# Substitutions in an antibody Fv directed at a Streptomyces STAS domain

The target is a STAS domain-containing protein from Streptomyces. The site spans several helices and the neighbouring loops and strands, mixing exposed hydrophobic side chains with arginines and accessible backbone.

Target sequence: MGVQVEHHVEVRPDEDGVRVIVCVGEFDQDTLEPLRTSGARAASDPDVRRIVLDVSQVAFADSSMLNEMLFLLRTGRLVLAGPLPPQLSRLLDLTQARDLFPIADSVEAASSL

Starting Fv: VH: QVQLVQSGAEVKKPGSSVKVSCKASGGRISHGPVSWVRQAPGQGLEWMGWINPGFDKTNYAQKFQGRVIITADESSNTAYMELNSLKSEDTAVYYCAKPDPTAEFDGDEPTYHEGEIWGQGTMVTVSS VL: DIVLTQTPLSLPVSLGDQASISCRSSQSLGPFSPLYEFHWYLQKPGQSPKLLIYKVSNRASGVPDRFSGSGSGTDFTLKISRVEAEDLGVYFCSQVVVISSQTFGAGTKLELK

A model of the two together, with the target as the first chain:
């Protein structure tokens, strides 16, 4: 029996108004709910000045995941922390969305960007 | 919640400039973008541009390139739109707007709603 | 550049009528167009515009369920199942290019016969 933990999405304690949301594993319509909830909470929190979405451990993303990333982008506070996994990188290229996202090579770099 | 209060009406001569202010309360002007939209009397809405103060980034509609300057001042919690070289066709109500997302709780689970908050508008009249 | 064409420009109704407003985009959004979002706004007399429907079919907070949006590609529709007095005003369609720009239609005035 493999372990599939509810820590699929991890939200770190805020530091200096930066909310870090860590994504691990596969993200599609069936697995997206924890990210949707964490994203909504961050987006509606007036004390959050920067949302860092750590996508470096995303194994798979589909159009529903991309829509959530675009929702966060529209807040004007989103930075992706990479490096971008190959499959996510291809999805952003296919949809012509790559250049819309601020992207940093690490959570530390994304937090200070 | 976030509210946006704009400066009062102005009457200007052609060739002059106007600077409209948009002060935020209940939130920070720098948390997310500020958009500017105008509406000439009896006409529709026209997007002018926006600023994202968190990334020091602006984007202007092509029509206003070179005439509009959008800025934000964190210390006064205020955004500004300056329009230069005014013409009579610039007579309009000028609005600022920001995203205003909300969460509704059903128990411990939030339901997210997209939203926008708009300022009350500033009438700028350009006449000779 | 995207042009949004609304029809009709004026829509006289009696209270209780169904109402339907169309908006056509000069540029197809395509089946995979997460970079383009489509919204409806209501501006009541003497007021600022307010977001009514976002992302084609989602009602903004506080918007009654008698409002519905639909559409894809170039053609979008706003419907009101039963017009009430508070629904009178000017309806604008809008297309947003994510984190880039916004375009508005010319507006449709919903008014009493």
């Amino acid at each position: 029996m493999g372990v599939q933990v509810e820590h699929h999405v991890e939200v770190r304690p805020d530091e200096d108004g930066v909310r870090v949301i860590v994504c691990v594993g596969e993200f599609d319509q069936d697995t997206l709910e924890p990210l949707r909830t964490s994203g909504a909470r961050a987006a509606s929190d007036p004390d959050v000045r920067r949302i860092v979405l750590d996508v470096s451990q995303v194994a798979f993303a589909d159009s529903s995941m991309l829509n959530e990333m675009l929702f966060l982008l529209r807040t004007g506070r989103l930075v992706l922390a990479g490096p971008l996994p190959p499959q996510l990188s291809r999805l952003l290229d296919l949809t012509q969305a790559r250049d819309l996202f601020p992207i940093a090579d690490s959570v530390e770099a994304a937090s200070s960007l | 919640q976030v509210q946006l209060v704009q400066s009062g009406a102005e009457v200007k001569k052609p060739g002059s400039s106007v600077k409209v202010s948009c002060k935020a309360s209940g939130g920070r002007i720098s948390h997310g973008p500020v958009s500017w939209v105008r509406q000439a009397p009896g006409q529709g809405l026209e997007w002018m541009g926006w600023i994202n103060p968190g990334f020091d980034k602006t984007n202007y509609a092509q029509k206003f390139q070179g005439r509009v300057i959008i800025t934000a001042d964190e210390s006064s919690n205020t955004a500004y739109m300056e329009l230069n070289s005014l013409k009579s066709e610039d007579t309009a109500v000028y609005y600022c707007a920001k995203p205003d997302p909300t969460a509704e709780f059903d128990g411990d689970e939030p339901t997210y709603h997209e939203g926008e908050i708009w300022g009350q508008g500033t009438m700028v009249t350009v006449s000779s | 550049d995207i042009v949004l064409t609304q029809t009709p420009l004026s829509l006289p109704v009696s209270l209780g009528d169904q109402a339907s407003i169309s908006c056509r985009s000069s540029q197809s959004l395509g089946p995979f167009s997460p970079l383009y979002e489509f919204h409806w706004y209501l501006q009541k007399p003497g007021q600022s515009p307010k977001l009514l429907i976002y992302k084609v079919s989602n009602r903004a907070s506080g918007v009654p369920d008698r409002f519905s949006g639909s559409g894809s590609g170039t053609d979008f529709t706003l419907k009101i199942s039963r017009v009430e007095a508070e629904d009178l005003g000017v309806y604008f369609c809008s297309q947003v290019v994510v984190i880039s720009s916004q375009t508005f239609g010319a507006g449709t005035k919903l008014e009493l016969k």

All structures and binding effects here come from computer modelling, not from measurement. Residues are numbered sequentially along each chain, without an antibody numbering scheme.

At the start, heavy-chain CDR-H1 and CDR-H2 sit around the target loop containing Gly76 and Arg77, while CDR-H3 reaches the helix bearing Thr37 and Ala40. The light chain covers target Leu70, Leu73, Arg74 and Leu100. Each round modifies the parent, meaning the best design so far, and is judged against it.

## Round 1: light-chain I99M

Light-chain Ile99, in CDR-L3, rests against target Leu73 and Leu100. With methionine in its place, predicted affinity improves over the parent, and I99M is carried forward.

Methionine keeps the Leu73 contact but gives up Leu100, while heavy-chain Pro110 picks up target Ala40. The local contacts do not explain the gain, though a flexible, unbranched chain may settle more easily against this helix.

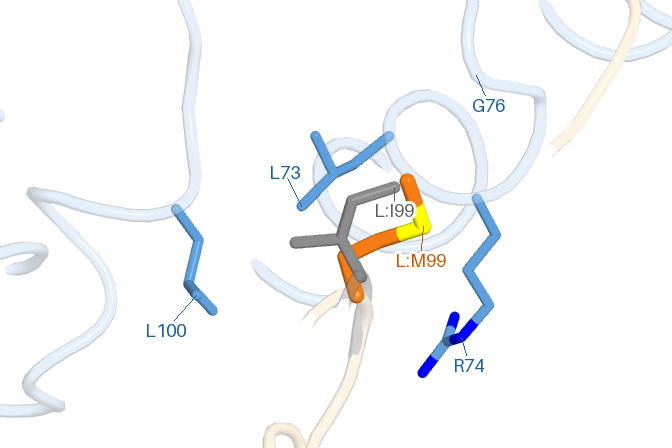
Light-chain I99M beside target Leu73, Arg74 and Leu100, with the old side chain gray, the new one orange and target residues blue. Here and below, any dashes link polar atoms that lie close in one sampled model; only those that persist from model to model count as bonds in the text.

## Round 2: light-chain L35Y

Light-chain Leu35, in CDR-L1, lies on target Leu70, Gln96, Ala97 and Leu100. The predicted outcome for L35Y is essentially no change in affinity, so leucine stays.

Tyrosine covers the same residues, with small gains and losses elsewhere. The patch seems to accommodate a ring without rewarding the extra size or the hydroxyl.

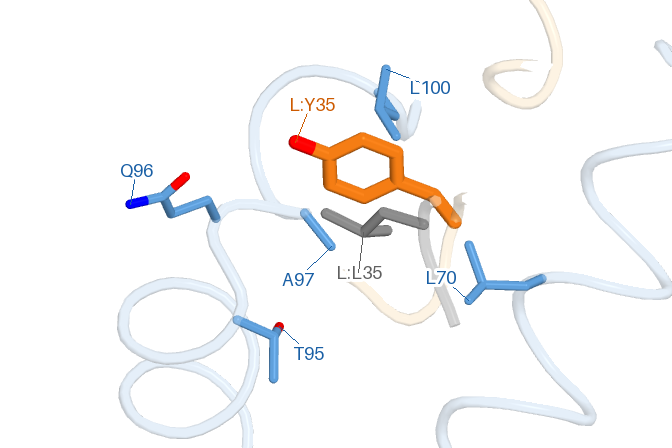
Light-chain L35Y with target Leu70, Gln96, Ala97 and Leu100.

## Round 3: heavy-chain G32T

Heavy-chain Gly32, in CDR-H1, makes a backbone-to-backbone hydrogen bond with target Thr75. In sum, G32T is a predicted setback, and it is dropped.

The new threonine touches Thr75, but the hydrogen bond disappears. Gains nearby, including a backbone hydrogen bond from heavy-chain His31 to target Arg77, do not compensate. Glycine probably permits a main-chain approach that a side chain disturbs.

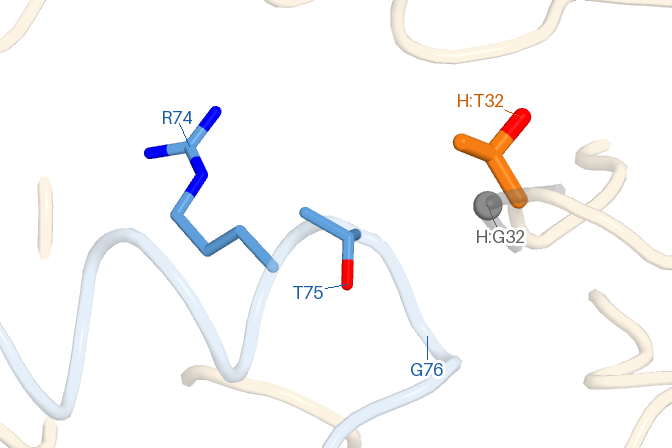
Heavy-chain G32T next to target Arg74, Thr75 and Gly76.

## Round 4: heavy-chain E114A/light-chain V98L

Both positions face target Arg74: heavy-chain Glu114 grazes it from CDR-H3, and light-chain Val98 leans on it from CDR-L3. My read on the pair is probably no real difference in predicted affinity, and neither is kept.

Alanine makes no lasting target contact, while leucine holds Arg74 and also reaches target Leu70. The substitutions could each be neutral, or their effects could cancel.

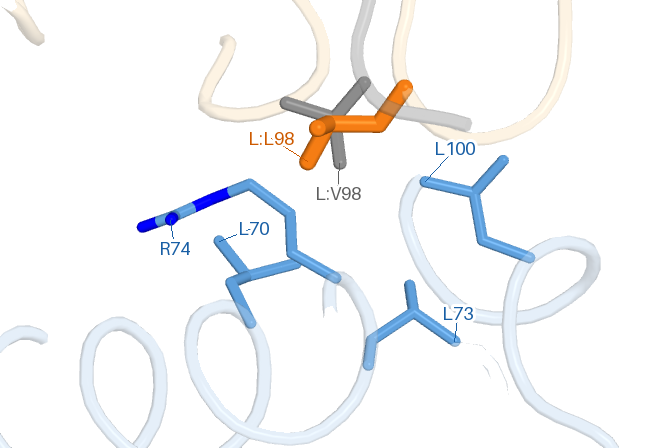
Light-chain V98L with target Leu70, Leu73, Arg74 and Leu100.

## Round 5: heavy-chain F55I

Heavy-chain Phe55, in CDR-H2, nestles among target Arg50, Arg77, Val79 and Pro102. With F55I, modelled binding weakens sharply, so the parent stands.

Isoleucine only brushes Arg50, Val79 and Pro102. Hydrophobicity alone appears insufficient: the phenyl ring likely supplies the reach and flat face needed to span the nonpolar residues and arginine stems.

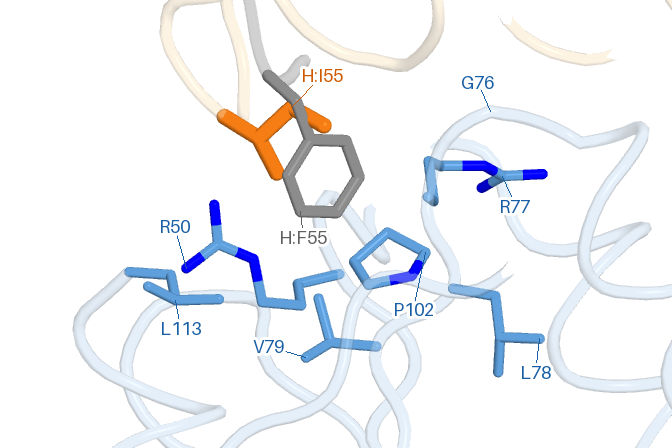
Heavy-chain F55I among target Arg50, Arg77, Val79 and Pro102.

## Round 6: heavy-chain N52D

Heavy-chain Asn52, also in CDR-H2, sits against target Gly76 and hydrogen-bonds to its backbone. N52D retains about the parent's predicted affinity and is not adopted.

Aspartate, lacking the amide donor, loses that bond and keeps only a glancing contact. New packing elsewhere, such as heavy-chain Pro101 on target Phe71, may offset this, or the bond may contribute little.

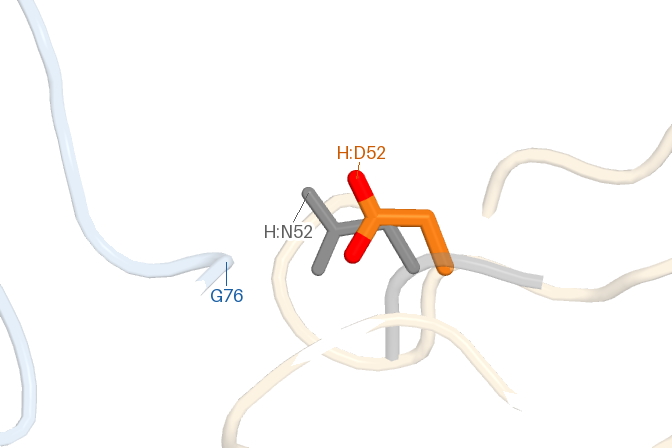
Heavy-chain N52D beside target Gly76.

## Round 7: heavy-chain G32L

Leucine now replaces heavy-chain Gly32, whose main chain pairs with that of target Thr75. The predicted outcome is a large loss of affinity, and glycine remains.

Like threonine, leucine trades the backbone hydrogen bond for packing against Thr75. The larger residue costs more, which suggests that space here is tight.

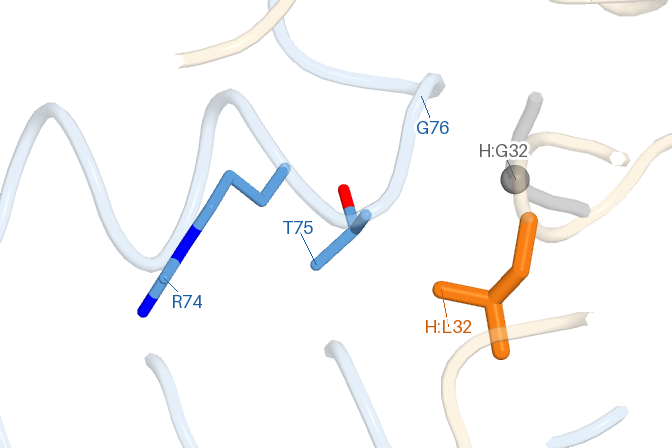
Heavy-chain G32L next to target Arg74, Thr75 and Gly76.

## Round 8: heavy-chain H31T

Heavy-chain His31, in CDR-H1, touches target Pro46 and Arg77, which belong to different loops. H31T amounts to a setback in computed binding and is discarded.

Threonine keeps only Arg77, and heavy-chain Asn52 loses its hydrogen bond to target Gly76. CDR-H3 gains some packing, but threonine is probably too short to bridge the loops as the imidazole does.

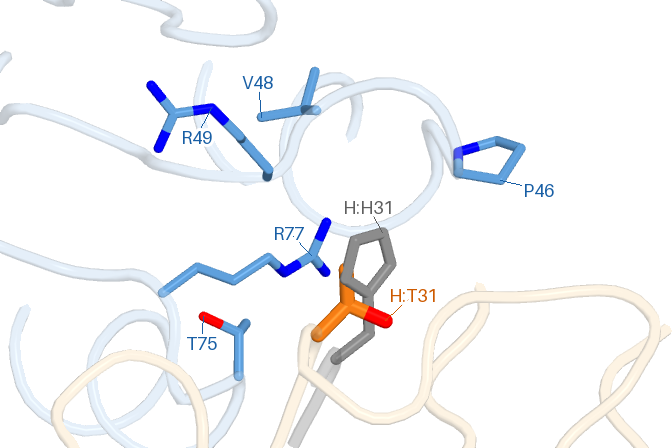
Heavy-chain H31T with target Pro46, Val48, Arg49 and Arg77.

## Round 9: heavy-chain F55S/D108L

Heavy-chain Phe55 occupies the patch around target Val79 and Pro102, while heavy-chain Asp108, in CDR-H3, makes a backbone hydrogen bond to target Thr37. I read the prediction for F55S/D108L as a large loss of affinity, and both are set aside.

Neither new residue holds a steady target contact. Heavy-chain Asn52 and Gly54 also lose their hydrogen bonds to target Gly76 and Arg50, respectively. Removing the ring plausibly loosens CDR-H2, in keeping with F55I, but the share due to D108L cannot be separated.

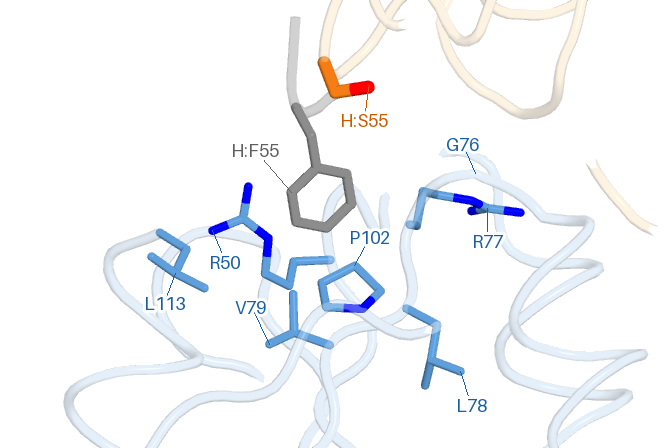
Heavy-chain F55S among target Arg50, Arg77, Val79 and Pro102.

## Round 10: light-chain M99W

Light-chain Met99, introduced in round 1, lies against target Leu73. With M99W, predicted binding weakens, so methionine stays.

Tryptophan still contacts only Leu73, and light-chain Leu35 comes away from target Gln96 and Ala97. The rigid indole may displace the neighbouring loop without finding more surface for itself.

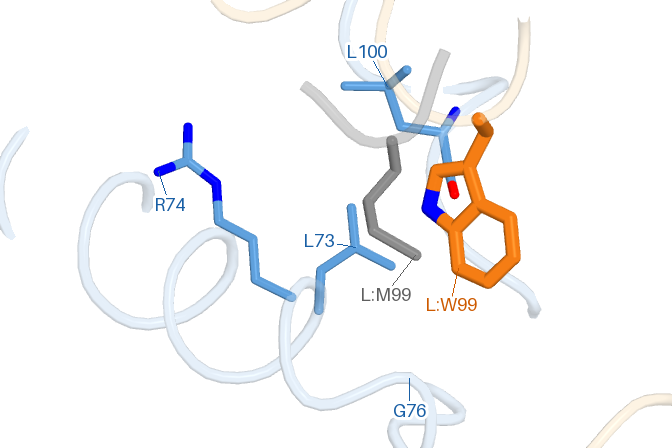
Light-chain M99W beside target Leu73, Arg74 and Leu100.

## Round 11: heavy-chain P110V

Heavy-chain Pro110, in CDR-H3, rests on target Arg36, Thr37 and Ala40, with a backbone hydrogen bond to Arg36. P110V raises predicted affinity above the parent's and is carried forward.

Valine preserves those contacts and adds a backbone hydrogen bond to target Glu33. The close approach of like charges between heavy-chain Glu109 and Glu33 also disappears. Proline has no amide hydrogen, so the likely benefit is a restored backbone donor with the packing intact.

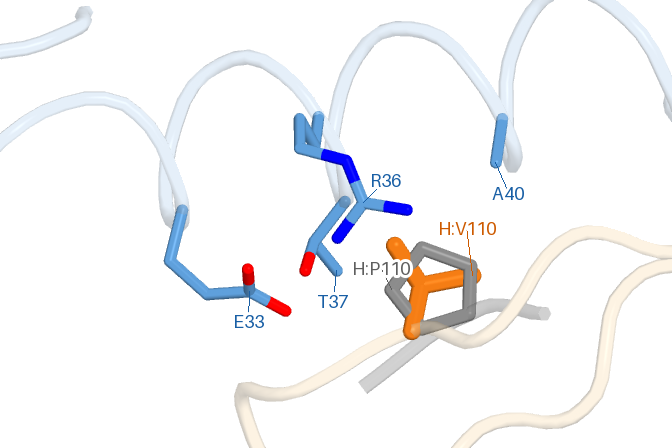
Heavy-chain P110V against target Glu33, Arg36, Thr37 and Ala40.

## Round 12: heavy-chain G54S/light-chain E37Y

Heavy-chain Gly54, in CDR-H2, hydrogen-bonds through its backbone to target Arg50, and light-chain Glu37, in CDR-L1, forms a salt bridge with target Arg74. The predicted outcome for the pair is a gain of affinity, and both enter the parent.

Serine bonds to the backbone of target Gly76 instead, and tyrosine lies against Arg74. Heavy-chain Phe55 loses contact with target Arg77, as does light-chain Pro34 with target Leu70. A hydroxyl suits exposed backbone and an aromatic ring suits arginine, so either substitution, or both, could account for the gain.

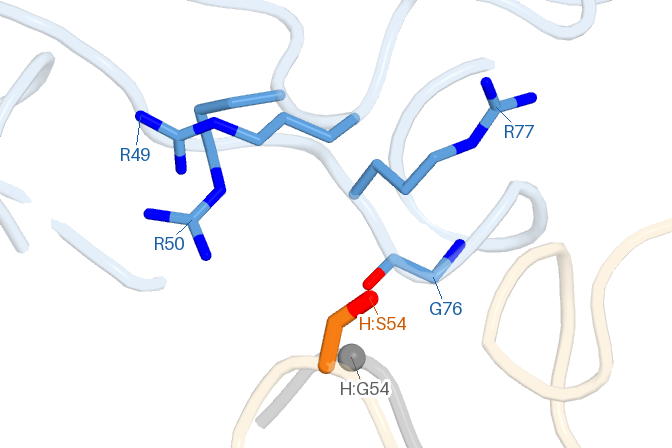
Heavy-chain G54S near target Arg49, Arg50, Gly76 and Arg77.

## Round 13: heavy-chain D108E

Heavy-chain Asp108 meets target Thr37 through a backbone hydrogen bond. Overall, D108E is predicted to be neutral, and aspartate is retained.

Glutamate makes the same bond. Because the interaction uses the main chain, an extra methylene presumably matters little.

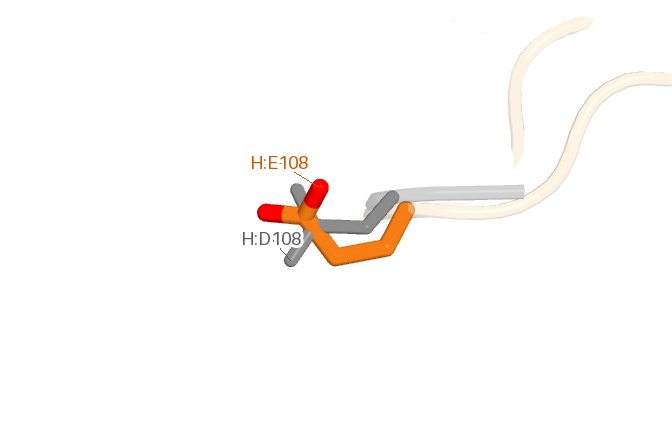
Heavy-chain D108E, with no target residue near enough to be drawn.

## Round 14: heavy-chain Y112M

Heavy-chain Tyr112, in CDR-H3, contacts target Ala40 and Phe71 and hydrogen-bonds to the Ala40 backbone. My read on Y112M is probably no real difference in modelled binding, leaving the parent unchanged.

Methionine keeps Phe71 but lets go of Ala40, while heavy-chain Phe55 regains target Arg77. Covering Phe71 may be the main job of this position.

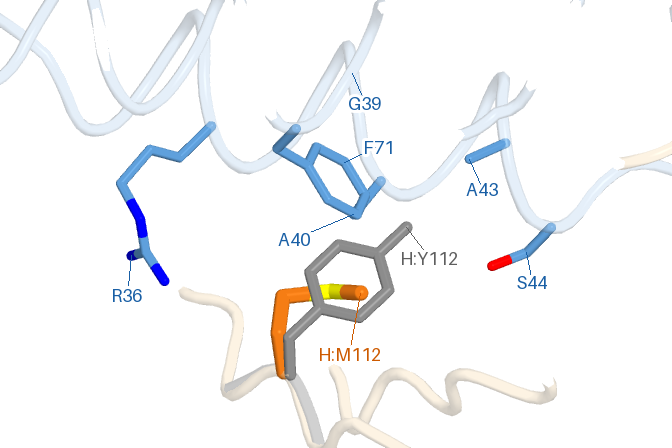
Heavy-chain Y112M with target Ala40, Ser44 and Phe71.

## Round 15: heavy-chain E109R

Heavy-chain Glu109, in CDR-H3, lies against target Glu33. With E109R, predicted binding holds steady, and the substitution is not taken up.

Arginine only skims target Glu33 and Thr37, forming no salt bridge. An opposite charge apparently brings little unless it is held in position to pair.

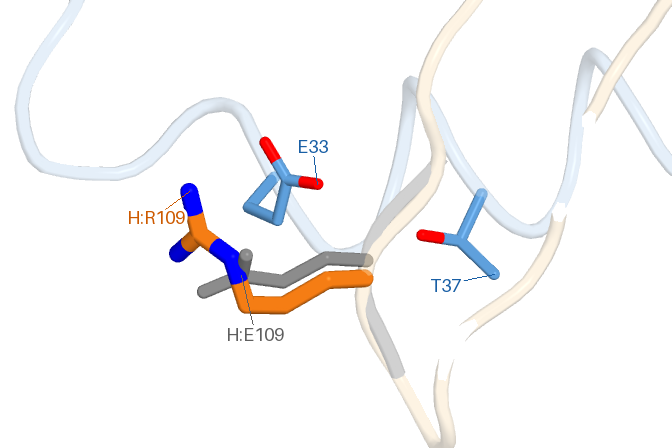
Heavy-chain E109R near target Glu33 and Thr37.

## The design with heavy-chain G54S/P110V and light-chain E37Y/I99M

The best design is the one from round 12. It is predicted to bind far better than the starting Fv, and its interface is modelled with confidence.

Final Fv: VH: QVQLVQSGAEVKKPGSSVKVSCKASGGRISHGPVSWVRQAPGQGLEWMGWINPSFDKTNYAQKFQGRVIITADESSNTAYMELNSLKSEDTAVYYCAKPDPTAEFDGDEVTYHEGEIWGQGTMVTVSS VL: DIVLTQTPLSLPVSLGDQASISCRSSQSLGPFSPLYYFHWYLQKPGQSPKLLIYKVSNRASGVPDRFSGSGSGTDFTLKISRVEAEDLGVYFCSQVVVMSSQTFGAGTKLELK

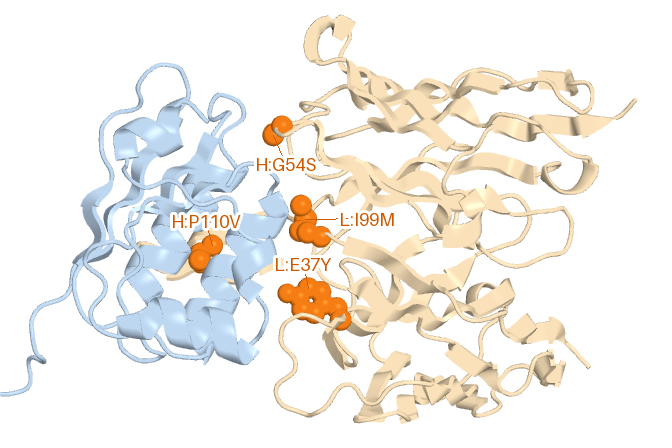
The final complex, with the target pale blue, the Fv pale orange and the side chains that differ from the start as orange spheres.

## What this target wants from a binder

The predictions are most demanding around target Thr75 to Arg77 and the adjoining Val79 and Pro102. On the heavy chain they favor glycine at 32 for backbone pairing, histidine at 31 to bridge the target loops, and a phenyl ring at 55. Along the helix from target Glu33 to Ala40, they favor valine at heavy-chain 110, which offers compact packing and a free backbone amide.

On the light chain, flexible methionine at 99 suits target Leu73 better than isoleucine or tryptophan. Light-chain Tyr37 against target Arg74 is favored together with heavy-chain Ser54, and in the final model that arginine still has a salt-bridge partner in heavy-chain Glu114. Light-chain 35 and heavy-chain 52, 108, 109 and 112 each tolerate the substitution tried there alone, without predicted benefit.

The predictions argue against adding a bulky side chain at heavy-chain 32, replacing the rings at heavy-chain 31 and 55 with smaller groups, or overfilling light-chain 99. They favor side chains that fit the available space and let the antibody's main chain make its hydrogen bonds.